Scientist: The target is Traf5 from Percomorphaceae, possibly a single domain: SAAEALREHLGTLEEKMKRHSGLLDIHATQLRTHSEHLQELEATSNDGKLIWKIEDFRNKRESEVKGHPPCLSSVPFHTGPCGYKMASKVYLNGDGEGRGTHLSLYVVLMVGDFDALLPWPFRQTVALSVLDQSGAGNHQSLSFKPDLTSKSFQRPTDEKAGNVAVGFSCFIPLIKLEEPQNATYVKEDTMFVKVKVDMVGLEQLLE

The starting nanobody, numbered sequentially along its chain, is: DVQLQASGGGSVQAGGSLRLSCVASQNILIFNSLGWYRQVPGSQRERVALITNDLTYYAGSVEGRFTISRDNAKNSIYLQMNNLKPEDSAVYYCRASGANAYWGQGTQVTVSS

Predicted complex (target, then binder):
Amino acid sequence: SAAEALREHLGTLEEKMKRHSGLLDIHATQLRTHSEHLQELEATSNDGKLIWKIEDFRNKRESEVKGHPPCLSSVPFHTGPCGYKMASKVYLNGDGEGRGTHLSLYVVLMVGDFDALLPWPFRQTVALSVLDQSGAGNHQSLSFKPDLTSKSFQRPTDEKAGNVAVGFSCFIPLIKLEEPQNATYVKEDTMFVKVKVDMVGLEQLLE
Amino acid sequence: DVQLQASGGGSVQAGGSLRLSCVASQNILIFNSLGWYRQVPGSQRERVALITNDLTYYAGSVEGRFTISRDNAKNSIYLQMNNLKPEDSAVYYCRASGANAYWGQGTQVTVSS
């Protein structure tokens, strides 16, 4: 009958609508994933320098006081198109010696696609900075030359975590970040971290 | 390698003073954090005082009584301890850190009531 044919057609349409709704959910997830990857690519660098913008500073520090998460990680960056892959880690409430009193700031060597062609251990000087936003140019900067006996500078094997982080557990006292009256390093709830790898002695593979 | 030699500990009466010294085998300018820690047997090592990037930090229990200082020309770190209390009795260790960290051997401070 016409009524029976119409009911069957409606059942088919309802099933199709459920299937399309499921596909829309899958595509929304894929779009979000691709958007996140694009943002990561736009934030990274290939010249051994990274400027890491940390927004929502107070909320993130409060979360780290509770240990959830214990730290923040930057996007990976590279010392050249075929160079070392690295990332930075910051503990907004400190790590180890600096816990509760200092910001801790580190770098991590990550497994990179070109590691077989690079010299190991890693030997480049690394400079870490928290940038002065007052206009006075008084950036907090510390540098280190790698200890070539440290496992932190050997060729990484852990695809997810990279090597043990290395840097400064007592990089800057937290009291300097909590100076609301002059907004030196945290301004508009935002802090900038800079990482600079000294490229002296590295041979370019793309020439 | 860097070696740190701590000295200046001893026994004093409550209310007395001591000055601890720590001499490094290398230029202390390569370190961004210089400090003193103390440990009572059976307890965790406690941070007492730090110099980080030319700023000083003190544990609340010693604020106003202890002063940390450095002498770059002598590669030395000092802790001036005034108005000592029996609870300040501990082994005091100096520490110098940057990308790597180094500890002194410790010096005993004993404060009699």
């Amino acid at each position: 009958s016409a009524a029976e044919a119409l009911r069957e057609h409606l059942g088919t349409l309802e099933e199709k609508m459920k299937r399309h709704s499921g596909l829309l959910d899958i595509h929304a997830t894929q779009l979000r994933t691709h958007s996140e990857h694009l943002q990561e690519l736009e934030a990274t660098s290939n010249d051994g320098k990274l400027i890491w913008k940390i927004e929502d500073f107070r909320n993130k520090r409060e979360s780290e006081v509770k240990g959830h998460p214990p730290c923040l990680s930057s996007v990976p960056f590279h010392t050249g198109p075929c160079g070392y892959k690295m990332a930075s880690k910051v503990y907004l409430n400190g790590d180890g010696e600096g816990r509760g009193t200092h910001l801790s700031l580190y770098v991590v060597l990550m497994v990179g696609d070109f590691d077989a062609l690079l010299p190991w251990p890693f030997r480049q000087t690394v400079a870490l900075s928290v940038l002065d936003q007052s206009g006075a140019g008084n950036h907090q900067s510390l540098s280190f030359k790698p200890d070539l006996t440290s496992k932190s500078f050997q060729r990484p094997t852990d695809e997810k975590a990279g090597n043990v982080a290395v840097g400064f557990s007592c990089f800057i006292p937290l009291i300097k970040l909590e100076e609301p009256q002059n907004a030196t390093y945290v301004k508009e709830d935002t802090m900038f971290v800079k990482v600079k790898v000294d490229m002296v002695g590295l041979e370019q593979l793309l020439e | 390698d860097v070696q740190l030699q701590a000295s200046g500990g001893g026994s004093v009466q409550a209310g007395g003073s001591l000055r601890l010294s720590c001499v490094a085998s290398q230029n202390i300018l390569i370190f961004n954090s210089l400090g003193w820690y103390r440990q009572v047997p059976g307890s965790q090592r406690e941070r007492v005082a730090l110099i980080t990037n030319d700023l000083t930090y003190y544990a609340g229990s010693v604020e106003g009584r202890f002063t940390i200082s450095r002498d770059n020309a002598k590669n030395s770190i000092y802790l001036q301890m005034n108005n000592l209390k029996p609870e300040d009795s501990a082994v005091y260790y100096c520490r110098a850190s940057g990308a790597n960290a180094y500890w002194g051997q410790g010096t005993q401070v004993t404060v009699s009531s």

Colleague: Every structure and binding outcome here is computed, not measured.

Scientist: What does S to Y at binder position 33, in CDR1, do? The starting design has no reliable pose to show what S33 touches.

Colleague: It is disfavored by the calculation. The pose remains uncertain, so contacts offer no explanation. The start stays as the reference.

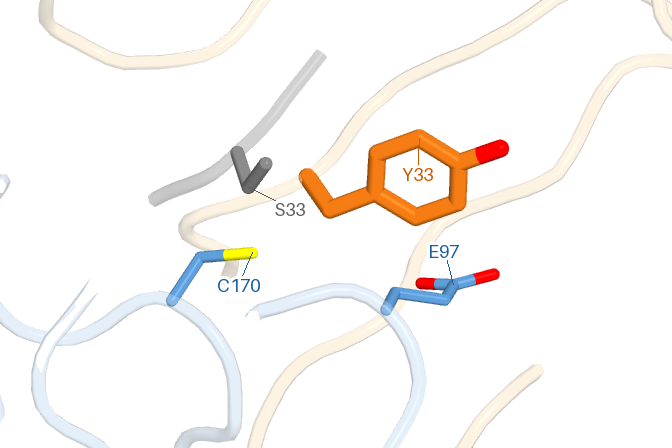
S to Y at 33 near target E97 and C170, with the old side chain gray, the new orange and target residues blue. These views use one predicted model apiece and draw its polar contacts as dashes; the text follows the consensus of the predictions, so the two can differ.

Scientist: And Y to H at position 57, in CDR2, whose contacts are also unknown?

Colleague: That comes out ahead in the prediction and becomes the reference. A pose emerges with H57 grazing target T101, though so light a contact hardly explains the gain.

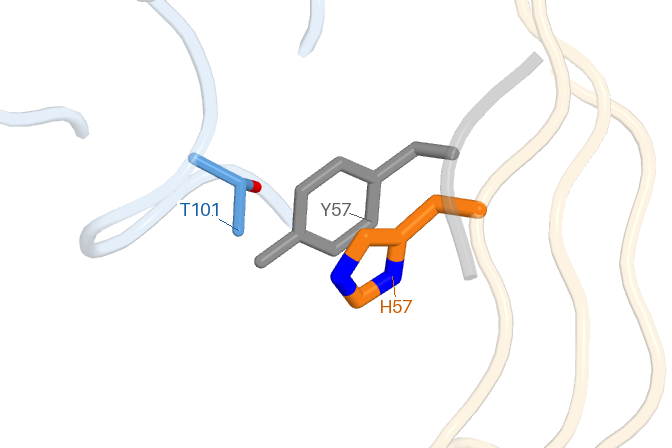
Y to H at 57, with target T101.

Scientist: Take S to Y at 33, L to K at 50 and A to L at 99. S33 hydrogen-bonds to target E97, L50 in CDR2 brushes E97, H102 and C170, and A99 in CDR3 rests against F144.

Colleague: The set is predicted to diminish binding greatly, leaving no dependable pose. Crowding or the new charge could be responsible.

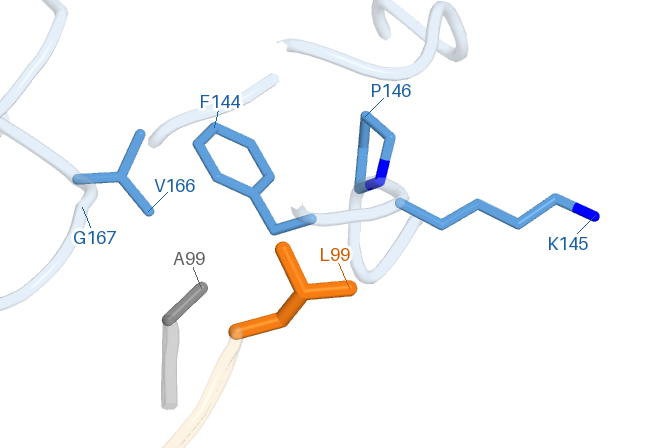
A to L at 99, laid onto the earlier pose, with target F144, V166 and G167.

Scientist: How about S to L at 33, with N to Y at 53 in CDR2? S33 has its bond to target E97, and N53 just reaches Q140.

Colleague: The calculation strongly disfavors them and cannot place the binder reliably. Leucine cannot keep that hydrogen bond, and both changes add bulk, but neither can be blamed alone.

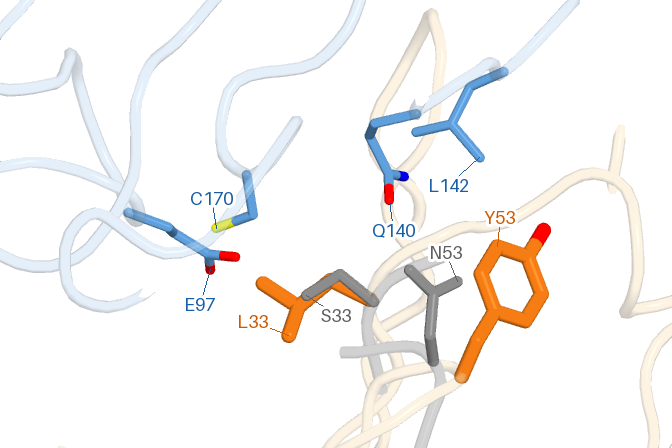
S to L at 33 and N to Y at 53, with target E97, Q140, L142 and C170.

Scientist: Consider L to I at 55, H to Y at 57 and N to D at 100. L55 in CDR2 lies against target P173 and K176, H57 grazes T101, and N100 in CDR3 grazes D147.

Colleague: This falls far behind in the prediction, with no settled pose. It restores the less favored tyrosine, and D100 may be repelled by the target's aspartate.

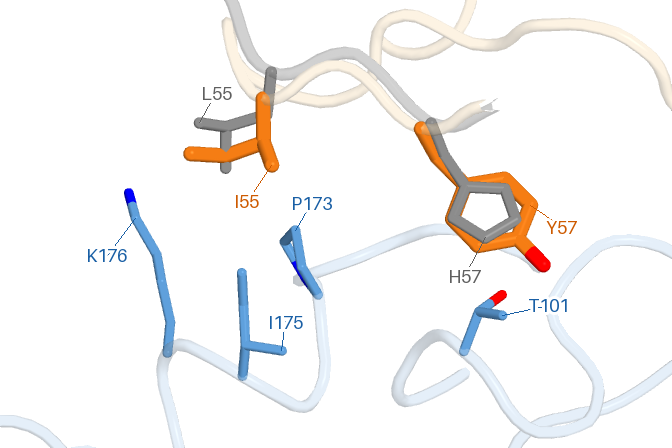
L to I at 55 and H to Y at 57, with target T101, P173 and K176.

Scientist: What about H to F at 57, where histidine only skims target T101?

Colleague: It is predicted to boost binding and becomes the reference. F57 packs against target T101, H102 and P173. A nonpolar ring seems to suit this patch better than histidine or hydroxyl-bearing tyrosine.

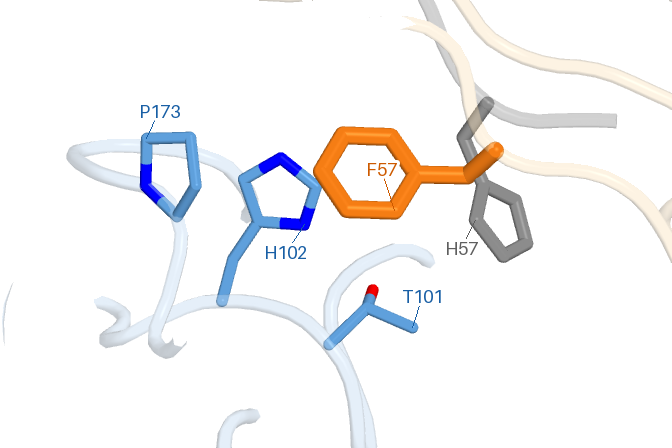
H to F at 57, with target T101, H102 and P173.

Scientist: Now S to T at 33 with T to W at 52, in CDR2. S33 here brushes target C170, while T52 packs against and hydrogen-bonds to H102.

Colleague: The prediction is about level, so the reference stands. T33 presses on target C170. W52 spreads across H102, Q140, C170 through P173, and K176, bonding to the backbone of C170 and F171. Losing the T52 bond and binder L55's packing on P173 may offset that.

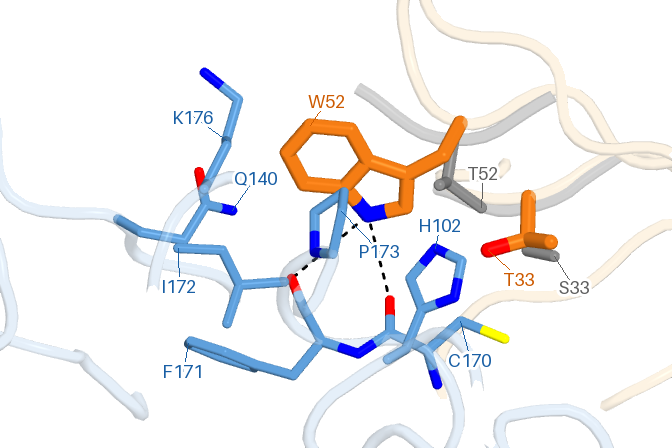
S to T at 33 and T to W at 52, with target H102, Q140, C170 through P173, and K176.

Scientist: Suppose T to W at 52 comes with G to S at 98, in CDR3. T52 holds target H102, and G98 lightly meets G167 and F168.

Colleague: The pair is disfavored by the calculation. W52 makes the same broad contacts and S98 stays peripheral, but binder R47 loses its packing on target T101. Accommodating the ring may cost contacts elsewhere.

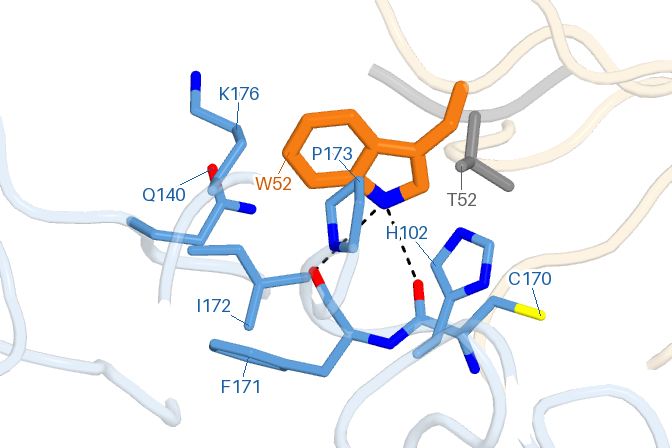
T to W at 52, with target H102, Q140, C170 through P173, and K176.

Scientist: And T to W at 52 alone, replacing the threonine bonded to target H102?

Colleague: Predicted binding drops sharply, and the pose becomes unreliable. Tryptophan's fit apparently depends on the surrounding binder residues.

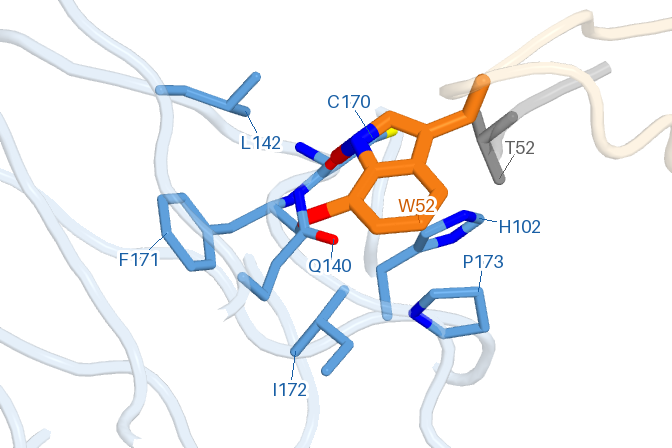
T to W at 52, with target H102, Q140, L142 and C170 through P173.

Scientist: Then G to S at 98 alone, where glycine skims target G167 and F168?

Colleague: The calculation sees essentially no difference. Serine makes the same faint contacts, and the reference keeps glycine.

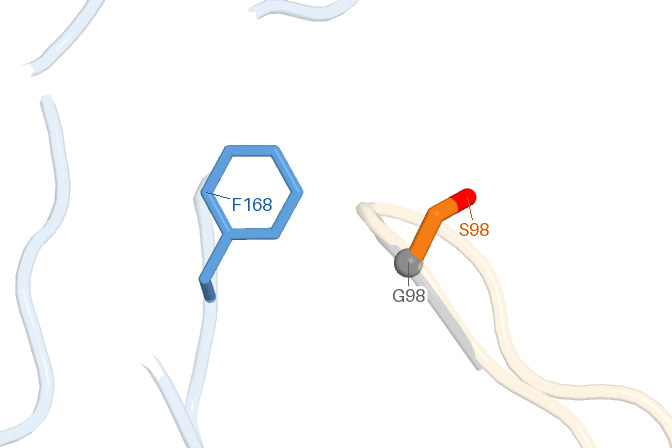
G to S at 98, with target F168.

Scientist: What of S to A at 33 and T to Y at 52? S33 brushes target C170, and T52 bonds to H102.

Colleague: They come out far behind in the prediction, without a trustworthy pose. Another large ring may be hard to fit at 52, though alanine could contribute.

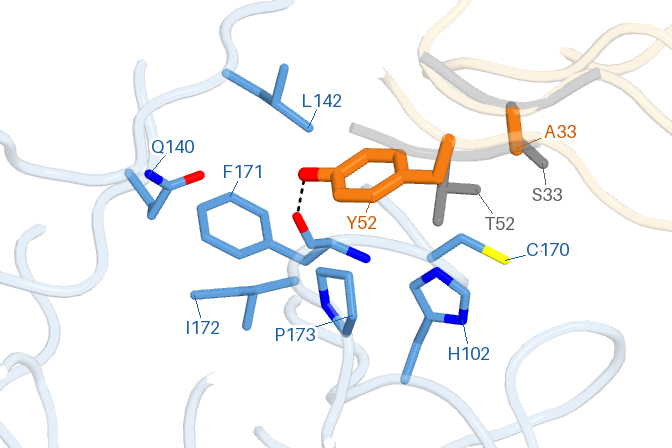
S to A at 33 and T to Y at 52, with target H102, Q140 and C170 through P173.

Scientist: Take N to V at 32, in CDR1. N32 packs against target L142 and hydrogen-bonds to the C170 backbone.

Colleague: That is heavily disfavored by the calculation. V32 contacts target L142 and F168, but its side chain cannot hydrogen-bond, and binder R47 no longer packs on T101. Nonpolar contact seems a poor substitute for the backbone bond.

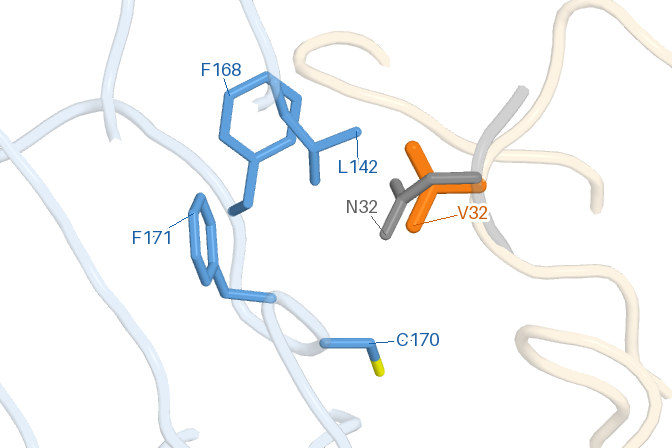
N to V at 32, with target L142, F168, C170 and F171.

Scientist: How do S to I at 33, R to K at 95 and G to D at 98 fare? S33 grazes target C170, R95 in CDR3 lies against E97, and G98 skims G167 and F168.

Colleague: They are predicted to diminish binding severely, and no clear pose remains. Lysine keeps the charge but lacks arginine's flat, multi-donor tip. That might matter, as might either other change.

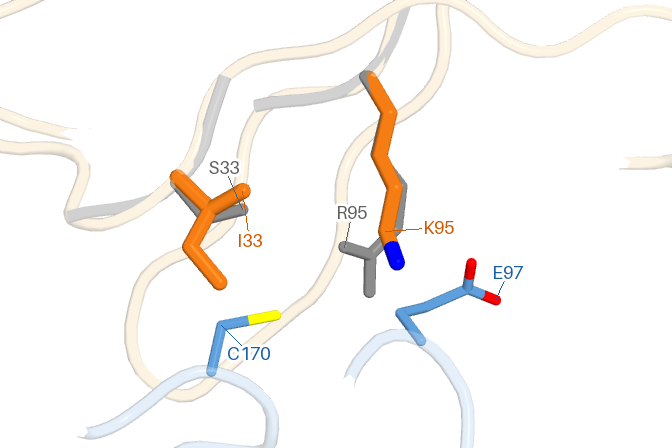
S to I at 33 and R to K at 95, laid onto the earlier pose, with target E97 and C170.

Scientist: Consider S to G at 33, L to T at 50 and N to G at 100. S33 brushes target C170, L50 brushes H102 and C170, and N100 grazes D147.

Colleague: The prediction puts this far behind. The binder shifts: T50 meets target E97, while both glycines make only faint contacts. Binder N32 gains packing and R47 bonds to the target's R99 backbone, but R47 loses T101 and F57 loses its packing on H102, which probably costs more.

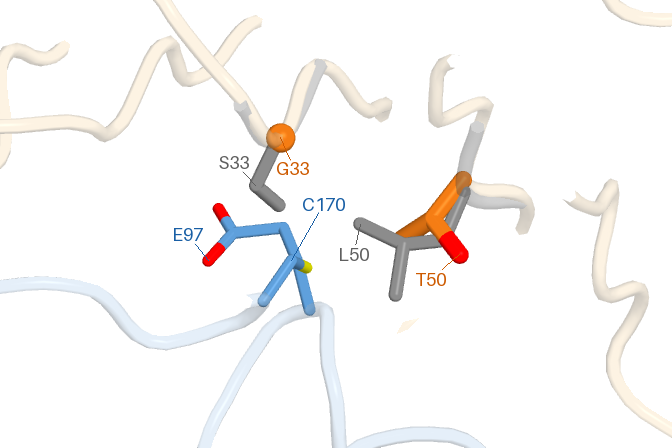
S to G at 33 and L to T at 50, with the old binder laid onto the new pose, near target E97 and C170.

Scientist: What about I to N at 30, in CDR1, with S to T at 33? I30 has no lasting target contact, and S33 only brushes C170.

Colleague: The calculation favors the pair, which becomes the reference. N30 makes no stable contact either, but T33 packs against target C170, and binder T52 gains P173. Threonine's extra methyl plausibly fills a small gap, though an indirect effect of N30 remains possible.

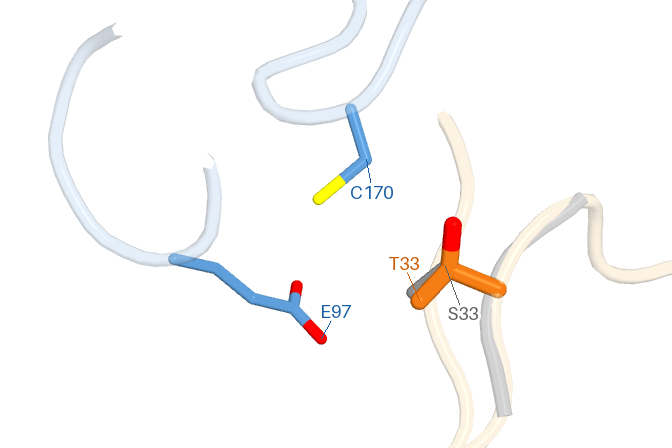
S to T at 33, with target E97 and C170.

Scientist: Now N to V at 32, G to S at 98 and N to Q at 100. N32 holds target L142 and the C170 backbone, G98 skims G167 and F168, and N100 grazes D147.

Colleague: Predicted binding is much weaker. Q100 packs against and hydrogen-bonds to target D147, while S98 changes little. V32 again trades the backbone bond for F168 contact, and binder T52 loses P173. Valine is the likeliest cause, given its result alone.

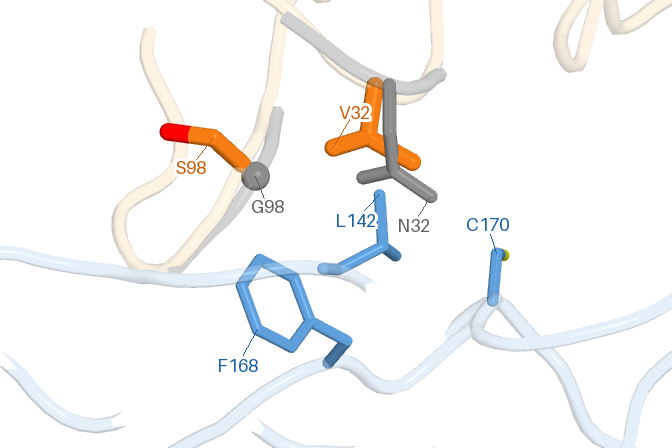
N to V at 32 and G to S at 98, with target L142, F168 and C170.

Scientist: And T to W at 52, N to G at 53 and G to S at 98? T52 bonds to target H102 and packs against it and P173, N53 just reaches Q140, and G98 skims G167 and F168.

Colleague: This comes out ahead in the prediction and becomes the reference. W52 regains its broad footprint and both backbone bonds, G53 makes no lasting contact, and S98 stays peripheral. Glycine may give the loop freedom to seat the ring, but N30 and T33 are also present, so the credit cannot be assigned.

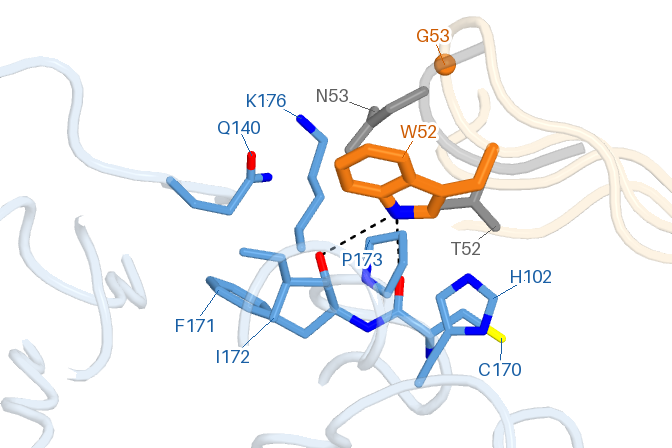
T to W at 52 and N to G at 53, with target H102, Q140, C170 through P173, and K176.

Scientist: What does L to S at 29 do? That CDR1 leucine has no stable target contact.

Colleague: The prediction hardly moves. Serine likewise stays clear of the interface, and the reference keeps leucine.

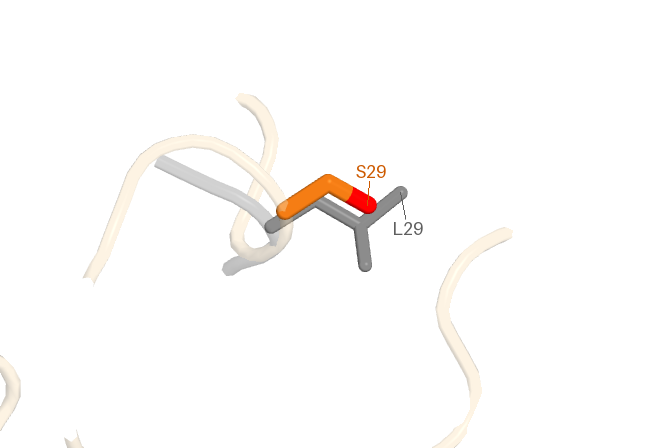
L to S at 29, with no target residue close enough to draw.

Scientist: Which design is best overall?

Colleague: The one carrying N30, T33, W52, G53, F57 and S98, which is far ahead of the start in the prediction and has a confidently modelled interface: DVQLQASGGGSVQAGGSLRLSCVASQNILNFNTLGWYRQVPGSQRERVALIWGDLTFYAGSVEGRFTISRDNAKNSIYLQMNNLKPEDSAVYYCRASSANAYWGQGTQVTVSS

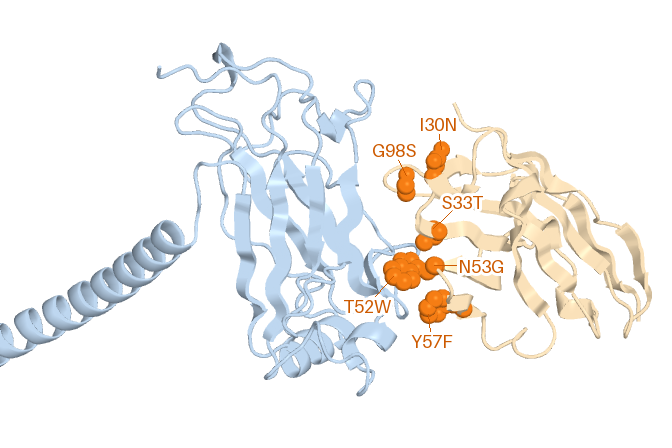
The final complex, with the target pale blue, the binder pale orange and changed side chains as orange spheres.

Scientist: So what does this target want from a binder?

Colleague: The predictions favor covering its C170 to P173 stretch with packing and backbone hydrogen bonds. Binder N32 and W52 supply the bonds, modestly sized T33 packs on C170, and nonpolar L55 and F57 meet P173, with F57 also covering T101 and H102.

Around acidic target E97, the model places hydrogen-bonding framework residues Y37 and R47 and positively charged R95, with R47 also holding T101. Small binder A99 rests against target F144 and F168.

The predictions argue against valine at 32, tyrosine at 57, bulky residues at 33, and shifts that pull R47 off T101. They favor tryptophan at 52 only in supportive company, here N30, T33, G53 and S98.